The target is a putative toxin-antitoxin system toxin component of the PIN family, from Archaea.

Target sequence: MDANTILSGLFFRGNERALLLRSLEGELALVFAEDVIEEVYTVLQDSFAEHPDLPTALRFLETIFEAGELVARREYRAEVEGWARRMRDHKDAPLAAASVVAEVDALVTGDKDLLVLKQIGTIPILRTKELLEHIDGRSKVP

Starting nanobody, numbered sequentially along its chain: DVQLQASGGGSVQAGGSLRLSCVASQNVSRFLALGWYRQVPGSQRERVALIFGDKTYYAGSVEGRFTISRDNAKNSIYLQMNNLKPEDSAVYYCRAARKNEYWGQGTQVTVSS

This is the structural model for those sequences.
């Protein structure tokens, strides 16, 4: 998951929150790159420090991270520069590198620069709504 | 728990074909991800093909040569491997996953030049 998808699920109702809740209900396993975790906490500190819902959001976030799987930076750092050269927005390189090294089944993002790639190796790149449709078995796309 | 039984490996000359099979003890339609992986001794395991939902995805090194499919009636996942090359020699593992993941025990594919 990318940082913006996590942050959206913390503060707003919608597909992103629904996905986070499905993970807690045991319907899937979420995988989080260390760089994404750090970005989430940085954004919370820099942009949401005075948000009235921040304490609740932090408790929810900690529960989500405890239920999920962490990919440490040491596991993917060697691949980050290679991905940065191949990507229009090199800020996405840590997420791409982590996804490949962890061999995730899908990468979930709202980032158009990632979505235009459609896949990374054998890893499909999906919007949150698309993933929820697969989980529910409602996708009719071949 | 789910059991996966992989078979269909063997020795073949370059340019030949093999079809790998993986039979599950439960209905394969229950899983979100179905895949085939390969590993050469001393190397990291590599995913070569994936079914995610209703779509298929392939590693670049095998695209156009390998085809993953499933047969829900037989609880089976297949990998059709055509135009095999010596670099395709590996132990091939099937995988089925939703929350939990399950692996087959592997089947050896050897491609001689």
């Amino acid at each position: 998951m990318d940082a913006n998808t996590i942050l959206s699920g913390l503060f707003f109702r919608g597909n992103e929150r629904a996905l986070l809740l499905r993970s807690l209900e045991g319907e899937l396993a979420l995988v989080f790159a260390e760089d994404v975790i750090e970005e989430v906490y940085t954004v919370l500190q820099d942009s949401f420090a005075e948000h009235p819902d921040l304490p609740t959001a932090l408790r929810f976030l900690e529960t989500i991270f405890e239920a999920g799987e962490l990919v440490a930076r040491r596991e993917y750092r060697a691949e980050v520069e290679g991905w940065a050269r191949r990507m229009r927005d090199h800020k996405d390189a840590p997420l791409a590198a982590a996804s490949v090294v962890a061999e995730v089944d899908a990468l979930v993002t709202g980032d158009k620069d990632l979505l235009v790639l459609k896949q990374i190796g054998t890893i499909p790149i999906l919007r949150t709504k698309e993933l929820l449709e697969h989980i529910d078995g409602r996708s009719k796309v071949p | 728990d789910v059991q996966l039984q992989a078979s269909g490996g063997g020795s073949v000359q370059a340019g030949g074909s093999l079809r790998l099979s993986c039979v599950a003890s439960q209905n394969v339609s229950r899983f979100l991800a179905l895949g085939w992986y390969r590993q050469v001794p001393g190397s990291q395991r590599e995913r070569v093909a994936l079914i995610f939902g209703d779509k298929t995805y392939y590693a670049g090194s095998v695209e156009g040569r390998f085809t993953i499919s499933r047969d829900n009636a037989k609880n089976s996942i297949y990998l059709q491997m055509n135009n095999l090359k010596p670099e395709d020699s590996a132990v091939y593992y099937c995988r089925a996953a939703r929350k939990n993941e399950y692996w087959g025990q592997g089947t050896q594919v050897t491609v001689s030049s």

Every structure and binding outcome here comes from prediction, and nothing has been measured.

## Round 1

Q: What is the expected binding outcome of R95K in the nanobody?

A: Probably diminished binding. In the binder's CDR3, R95 forms a salt bridge with target D105, and with lysine the complex cannot be reliably modelled. The positive charge survives, which suggests that arginine's reach or its broad guanidinium group matters. The starting design remains the parent sequence.

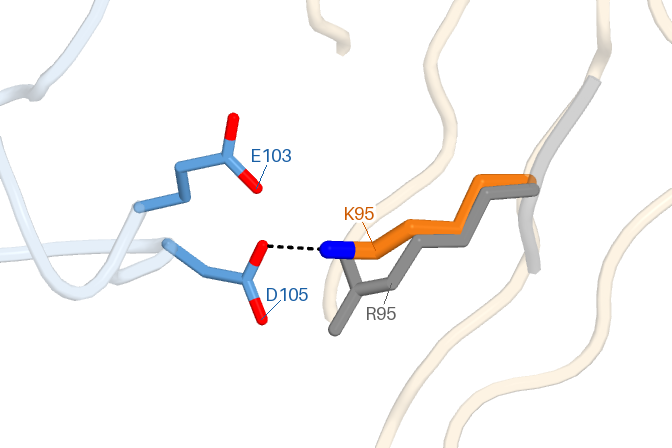
R95K near target E103 and D105, with the old side chain gray, the new one orange and target residues blue. The close-ups each come from a single predicted structure, whose polar contacts are dashed; the description keeps to bonds found in a majority of the models.

## Round 2

Q: Can you explain what L50H/F52I/R98L does to binding?

A: It is predicted to impair binding severely. In the parent sequence, CDR2 residue L50 rests on target P124, F52 covers target D105, A106, P124, L126, L131 and H134, and CDR3 residue R98 hydrogen-bonds to the backbone of target I135. The variant has no dependable placement and is dropped. Any of these replacements could be responsible.

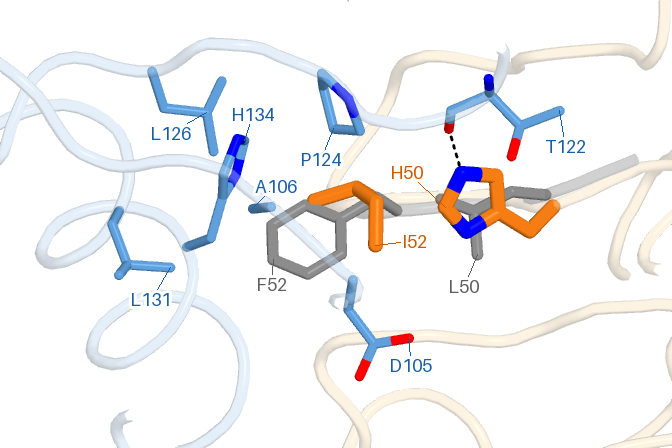
F52I and L50H near target P124, L126, L131 and H134.

## Round 3

Q: Is L32S/D54M/Y57W/K99F a help, a hindrance, or neither for binding?

A: A major predicted hindrance, so it is discarded. Binder L32 in CDR1 lies against target H134 and I135, Y57 in CDR2 against target Q119, T122 and P124, and K99 in CDR3 against target G26 and L28. Binder D54 is peripheral. Shrinking one side chain while adding bulky rings may spoil the fit, but no trustworthy complex emerges.

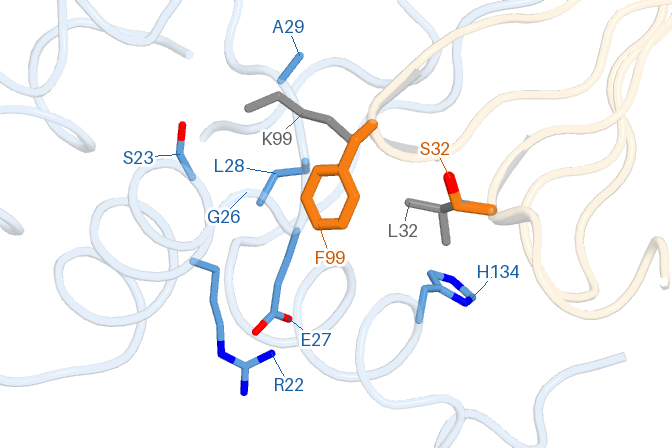
K99F and L32S, overlaid on the parent's pose, near target G26, L28 and H134.

## Round 4

Q: What binding outcome is expected from L50F/D54S/K99T?

A: Probably much weaker binding, and the parent sequence stands. Phenylalanine may crowd target P124 where binder L50 fits, and threonine may fall short of the target loop at G26 and L28. Binder D54 has little contact to lose. These are inferences, since the variant's position on the target is uncertain.

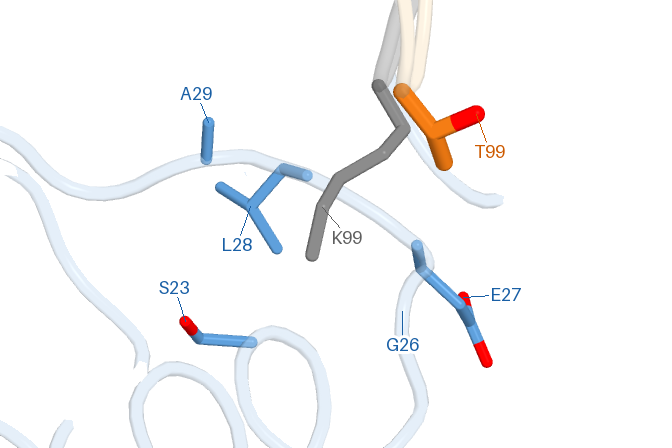
K99T, overlaid on the parent's pose, near target G26, E27 and L28.

## Round 5

Q: What does F52V/K55G/A97R do to binding?

A: It greatly impairs predicted binding and is not kept. In the parent sequence, K55 in CDR2 makes no lasting contact and A97 in CDR3 only grazes target D105, whereas F52 covers a largely hydrophobic patch. Swapping that ring for a small valine is the likeliest cause, although no reliable complex is available to show it.

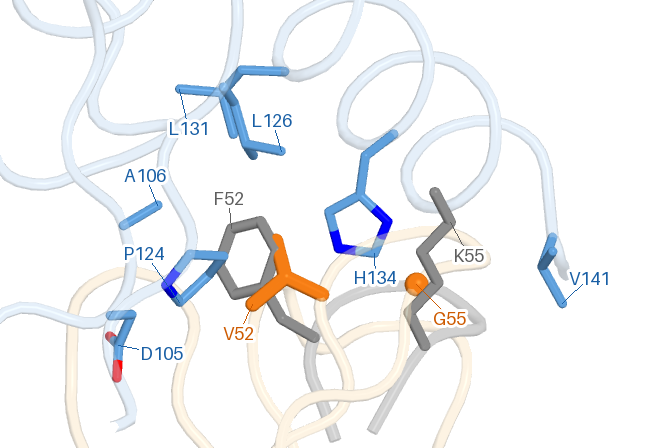
F52V and K55G, with target A106, P124, L126, L131 and H134.

## Round 6

Q: What is your verdict on L32Y/A33R/Y58N/R95Y: help, hindrance, or neither?

A: A large hindrance to predicted binding, so the parent sequence stays. Binder A33 sits against target D105, and R95 pairs with that same acid. Arginine may be too large for position 33, while tyrosine at 95 cannot form a salt bridge. The set also alters binder L32, which meets a target helix, and the marginal Y58. No convincing bound arrangement results.

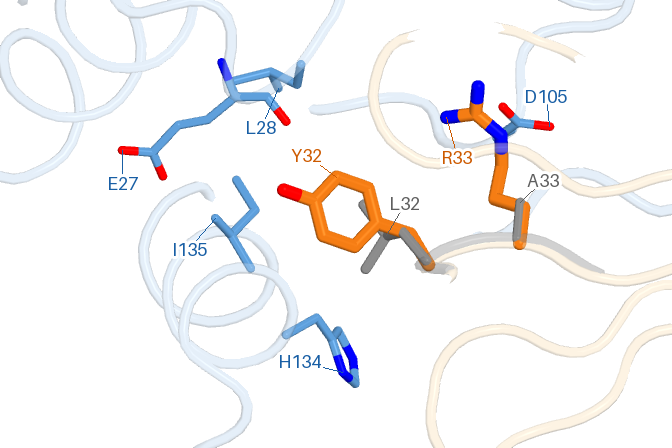
L32Y and A33R, overlaid on the parent's pose, near target D105, H134 and I135.

## Round 7

Q: What is the expected binding outcome of S29G/K55G/A97R/K99R?

A: Probably improved binding, and this becomes the parent sequence. Where alanine hardly reached the target, binder R97 forms a salt bridge with target E69. Binder R99 keeps lysine's contacts with target G26 and L28 and adds hydrogen bonds to the backbone of target S23, L28 and A67, a role that suits arginine's several donors. Binder positions 29 and 55 make no steady contact before or after, so the arginines are the plausible contributors, though neither is tested alone. Because K55G/A97R is tolerated here, suspicion in round 5 falls further on F52V.

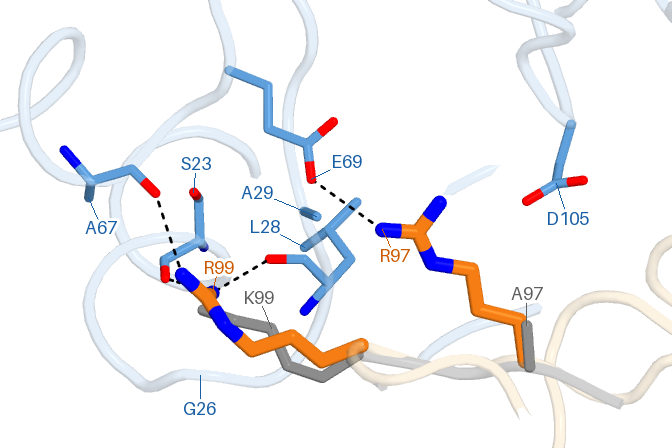
K99R and A97R near target S23, L28, A67 and E69.

## Round 8

Q: Can you explain what E101A does to binding?

A: It enhances predicted binding and is carried forward. Neither side chain at this CDR3 position holds a target contact, so local contacts do not explain the gain. Elsewhere, binder N27 and R30 now meet target V141, and the backbone of binder G29 hydrogen-bonds to target R138. Removing the acid may indirectly help CDR1 engage the target's C-terminal tail.

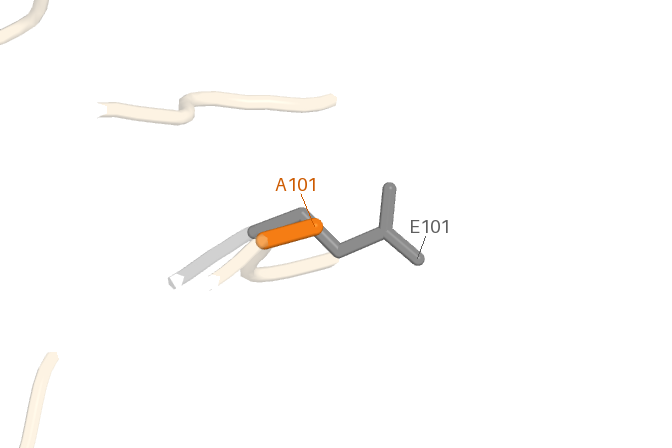
E101A, with no target residue close enough to be drawn.

## Round 9

Q: Would you call F52R a help, a hindrance, or neither?

A: A severe predicted hindrance, and it is rejected. The binder loses the ring that lies across target P124, L126, L131 and H134, and no longer docks convincingly. This lone replacement isolates position 52. A flexible, charged side chain is presumably costly to bury on so nonpolar a surface, even with target D105 nearby.

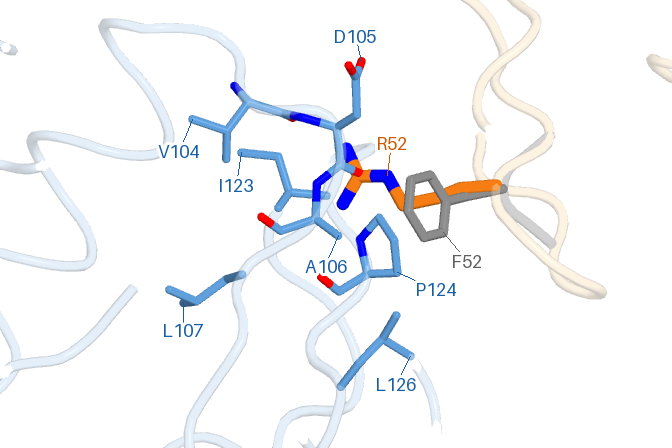
F52R, overlaid on the parent's pose, near target D105, A106, P124 and L126.

## Round 10

Q: What binding outcome would you expect from R30K/Y57R/R97T/R99S?

A: Binding is predicted to fall sharply, leaving the parent sequence in place. Threonine cannot keep the salt bridge to target E69, and serine is probably too short for the backbone bonds of binder R99. The packing of binder R30 on target V141 and Y57 around target P124 may suffer too, but the modelled complex is too uncertain to tell.

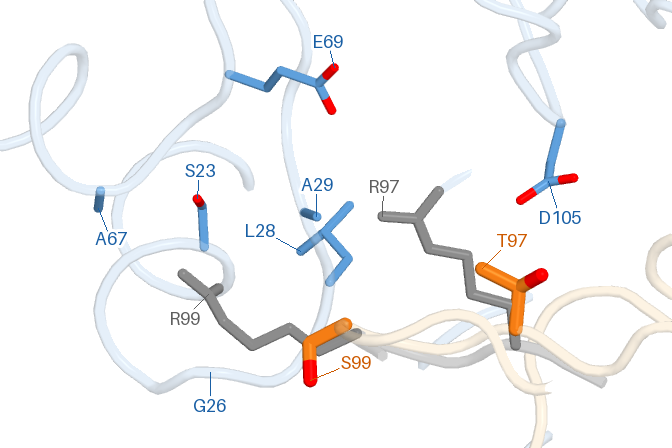
R99S and R97T near target S23, L28, A67 and E69.

## Round 11

Q: What does Y57H do to binding?

A: It strongly impairs predicted binding, so tyrosine stays. Histidine still touches target Q119, T122 and P124 and even adds a hydrogen bond to Q119. However, binder N27, G29 and R30 lose their hold on target R138 and V141. The local contacts do not explain that distant loss, and an added hydrogen bond need not mean a better interface overall.

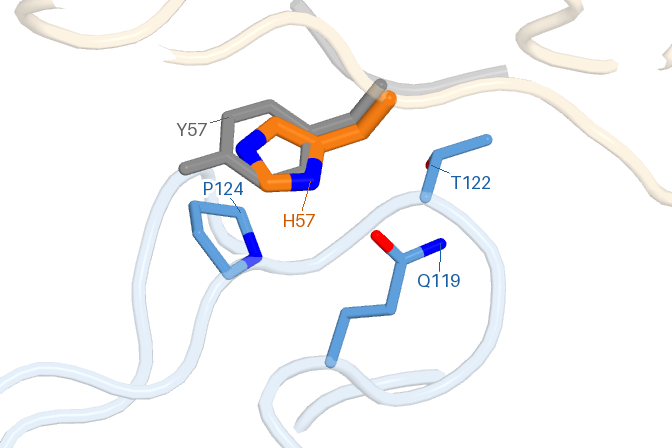
Y57H beside target Q119, T122 and P124.

## Round 12

Q: Is G53V/R98K/R99L a help, a hindrance, or neither?

A: A large hindrance in the prediction, and it is set aside. Binder R98 by now forms a salt bridge with target E27 and hydrogen bonds to target S139 and the I135 backbone, which lysine may not reproduce. Leucine's side chain cannot donate the hydrogen bonds of binder R99, and valine at 53 adds bulk near target H134. The variant finds no credible binding position.

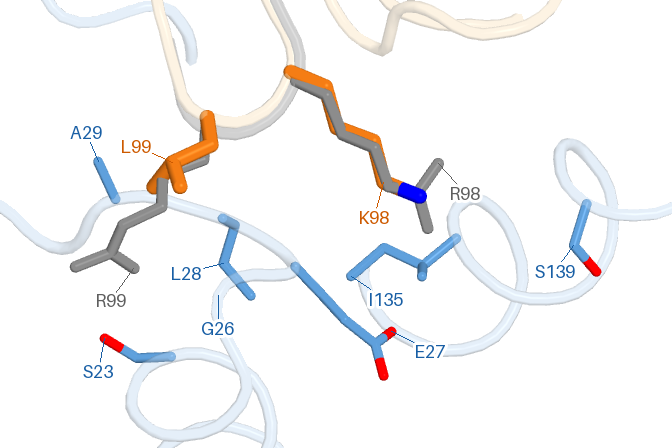
R99L and R98K near target E27, L28, I135 and S139.

## Round 13

Q: What is the expected binding outcome of D54E/Y57F/R99K?

A: Probably greatly diminished binding, so none is kept. Binder E54 remains peripheral, and F57 touches the same target residues as tyrosine. K99 still lies against target G26 and L28 but loses contact with A29 and the backbone bonds to S23, L28 and A67. This suggests that charge alone does not replace arginine here, although the other replacements may contribute.

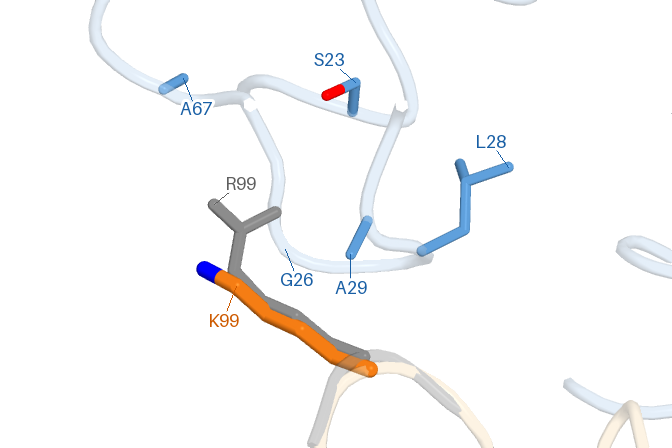
R99K near target S23, G26, L28, A29 and A67.

## Round 14

Q: Can you explain what N27G does to binding?

A: It impairs modelled binding, and asparagine is retained. Binder N27 in CDR1 rests on target V141, while glycine makes no stable contact. Binder R30 also lets go of target V141, R98 of target S139, and R99 of target A29. A more flexible loop may support the surrounding contacts less well.

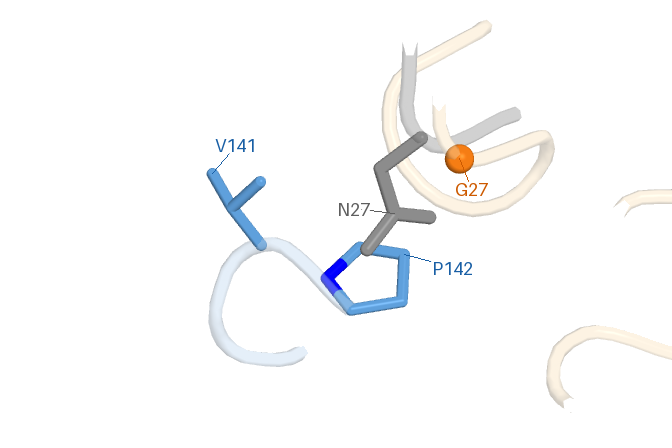
N27G near target V141 and P142.

## Round 15

Q: What is your verdict on D54S/Y57I/R97S/R99Y: help, hindrance, or neither?

A: A major hindrance to computed binding, so the parent sequence is unchanged. Besides altering peripheral D54, the binder gives up its ring near target P124, its charge facing target E69, and the arginine bonded to the target backbone around L28. With no dependable structure, the loss cannot be assigned to any one replacement.

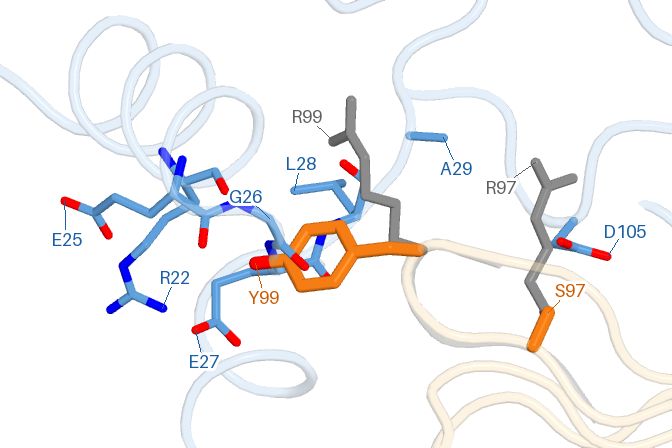
R99Y and R97S, overlaid on the parent's pose, near target G26, L28 and D105.

## Round 16

Q: What binding outcome is expected from F52L?

A: Probably diminished binding, so phenylalanine stays. Leucine keeps contact with target P124 and H134 but no longer reaches D105, A106, L126 or L131. Hydrogen bonds from binder G29 and R98 to the target's tail also disappear. The predicted penalty is milder than for F52R, suggesting that hydrophobicity helps but that covering the patch takes a broad ring.

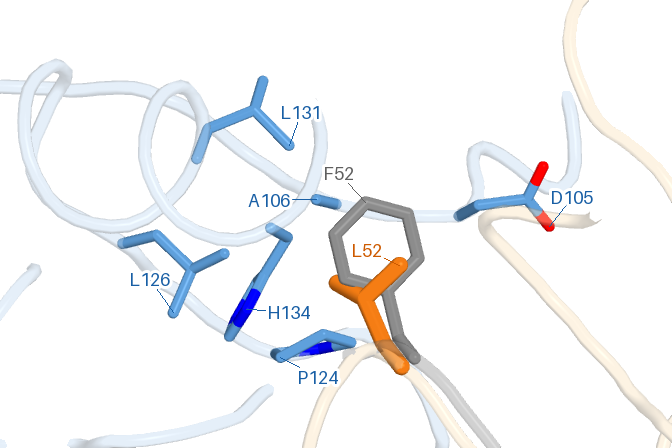
F52L near target D105, A106, P124, L126, L131 and H134.

## Round 17

Q: What does F31Y/A33D/Y57H/R97A do to binding?

A: It is predicted to impair binding badly and is dropped. A33D puts an acid beside target D105, inviting repulsion, and R97A removes the salt bridge to target E69. Y57H already fares poorly alone, while binder F31 only brushes target R138. Several causes are plausible, and the new contacts cannot be reliably modelled.

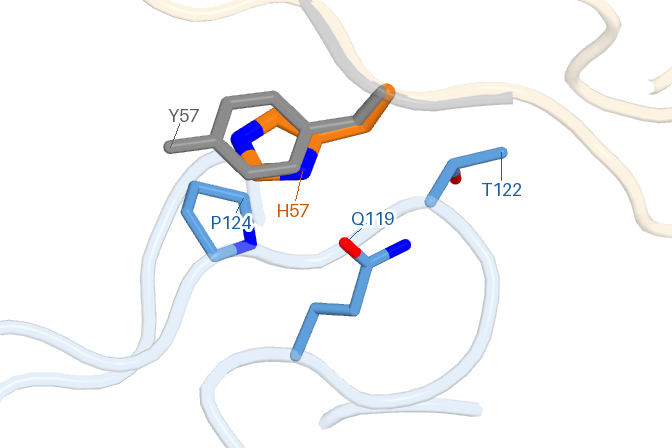
Y57H, overlaid on the parent's pose, near target Q119, T122 and P124.

## Round 18

Q: Is G29D/R30F/D54N a help, a hindrance, or neither?

A: A predicted help, and it is adopted. Where binder G29 offered a backbone hydrogen bond to target R138, D29 forms a salt bridge with it and hydrogen-bonds to the backbone of target S139. Binder F30 spreads over target K140, V141 and P142, where arginine met only V141. Binder N54 turns a glancing contact with target R138 into a hydrogen bond.

Nearby, binder Q26 gains contact with target P142 and N27 trades packing on target V141 for a bond to S139, while binder L32 loses target H134 and R138. A closer match to the tail probably explains the gain, but no replacement can be credited alone.

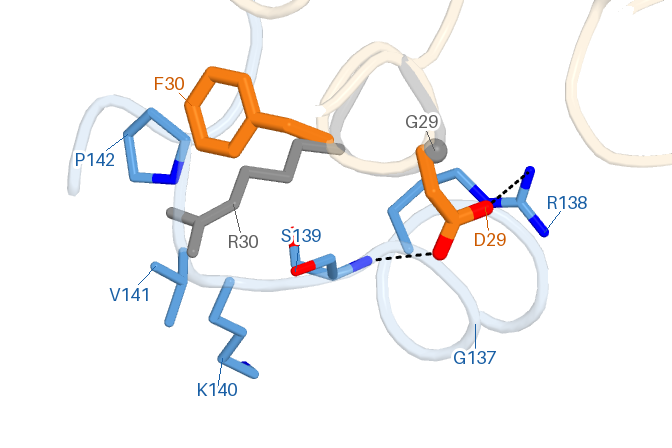
R30F and G29D near target R138, S139, K140, V141 and P142.

## The resulting design

The best design comes from round 18. It carries S29D/R30F/D54N/K55G/A97R/K99R/E101A relative to the start and is predicted to bind far better.

Final sequence: DVQLQASGGGSVQAGGSLRLSCVASQNVDFFLALGWYRQVPGSQRERVALIFGNGTYYAGSVEGRFTISRDNAKNSIYLQMNNLKPEDSAVYYCRARRRNAYWGQGTQVTVSS

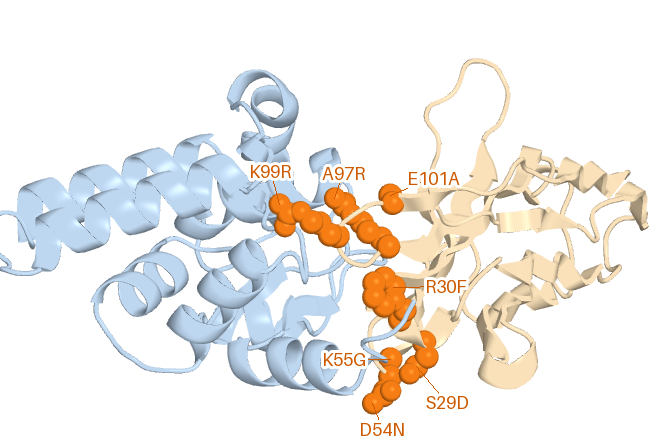
The whole final complex, with the target pale blue, the binder pale orange and side chains that differ from the start as orange spheres.

## What this target wants

The predictions favor a binder with phenylalanine at 52, covering the target patch around P124, L126 and L131, and tyrosine at 57 beside it. Around this core they favor binder arginines: R95 and the unvaried framework R47 at target D105, R97 at target E69, R98 at target E27, and R99 at the target backbone around L28. Along the target's tail, they favor binder N27 together with the combination of acidic D29, aromatic F30 and polar N54. Alanine is preferred to glutamate at binder position 101, apparently indirectly.

In the binder, the predictions argue against smaller or charged side chains at 52, histidine at 57, glycine at 27 and lysine at 95. Bulky or acidic residues at 33, and removal of the arginines at 97 to 99, also look unfavorable, though that evidence comes only from combined replacements.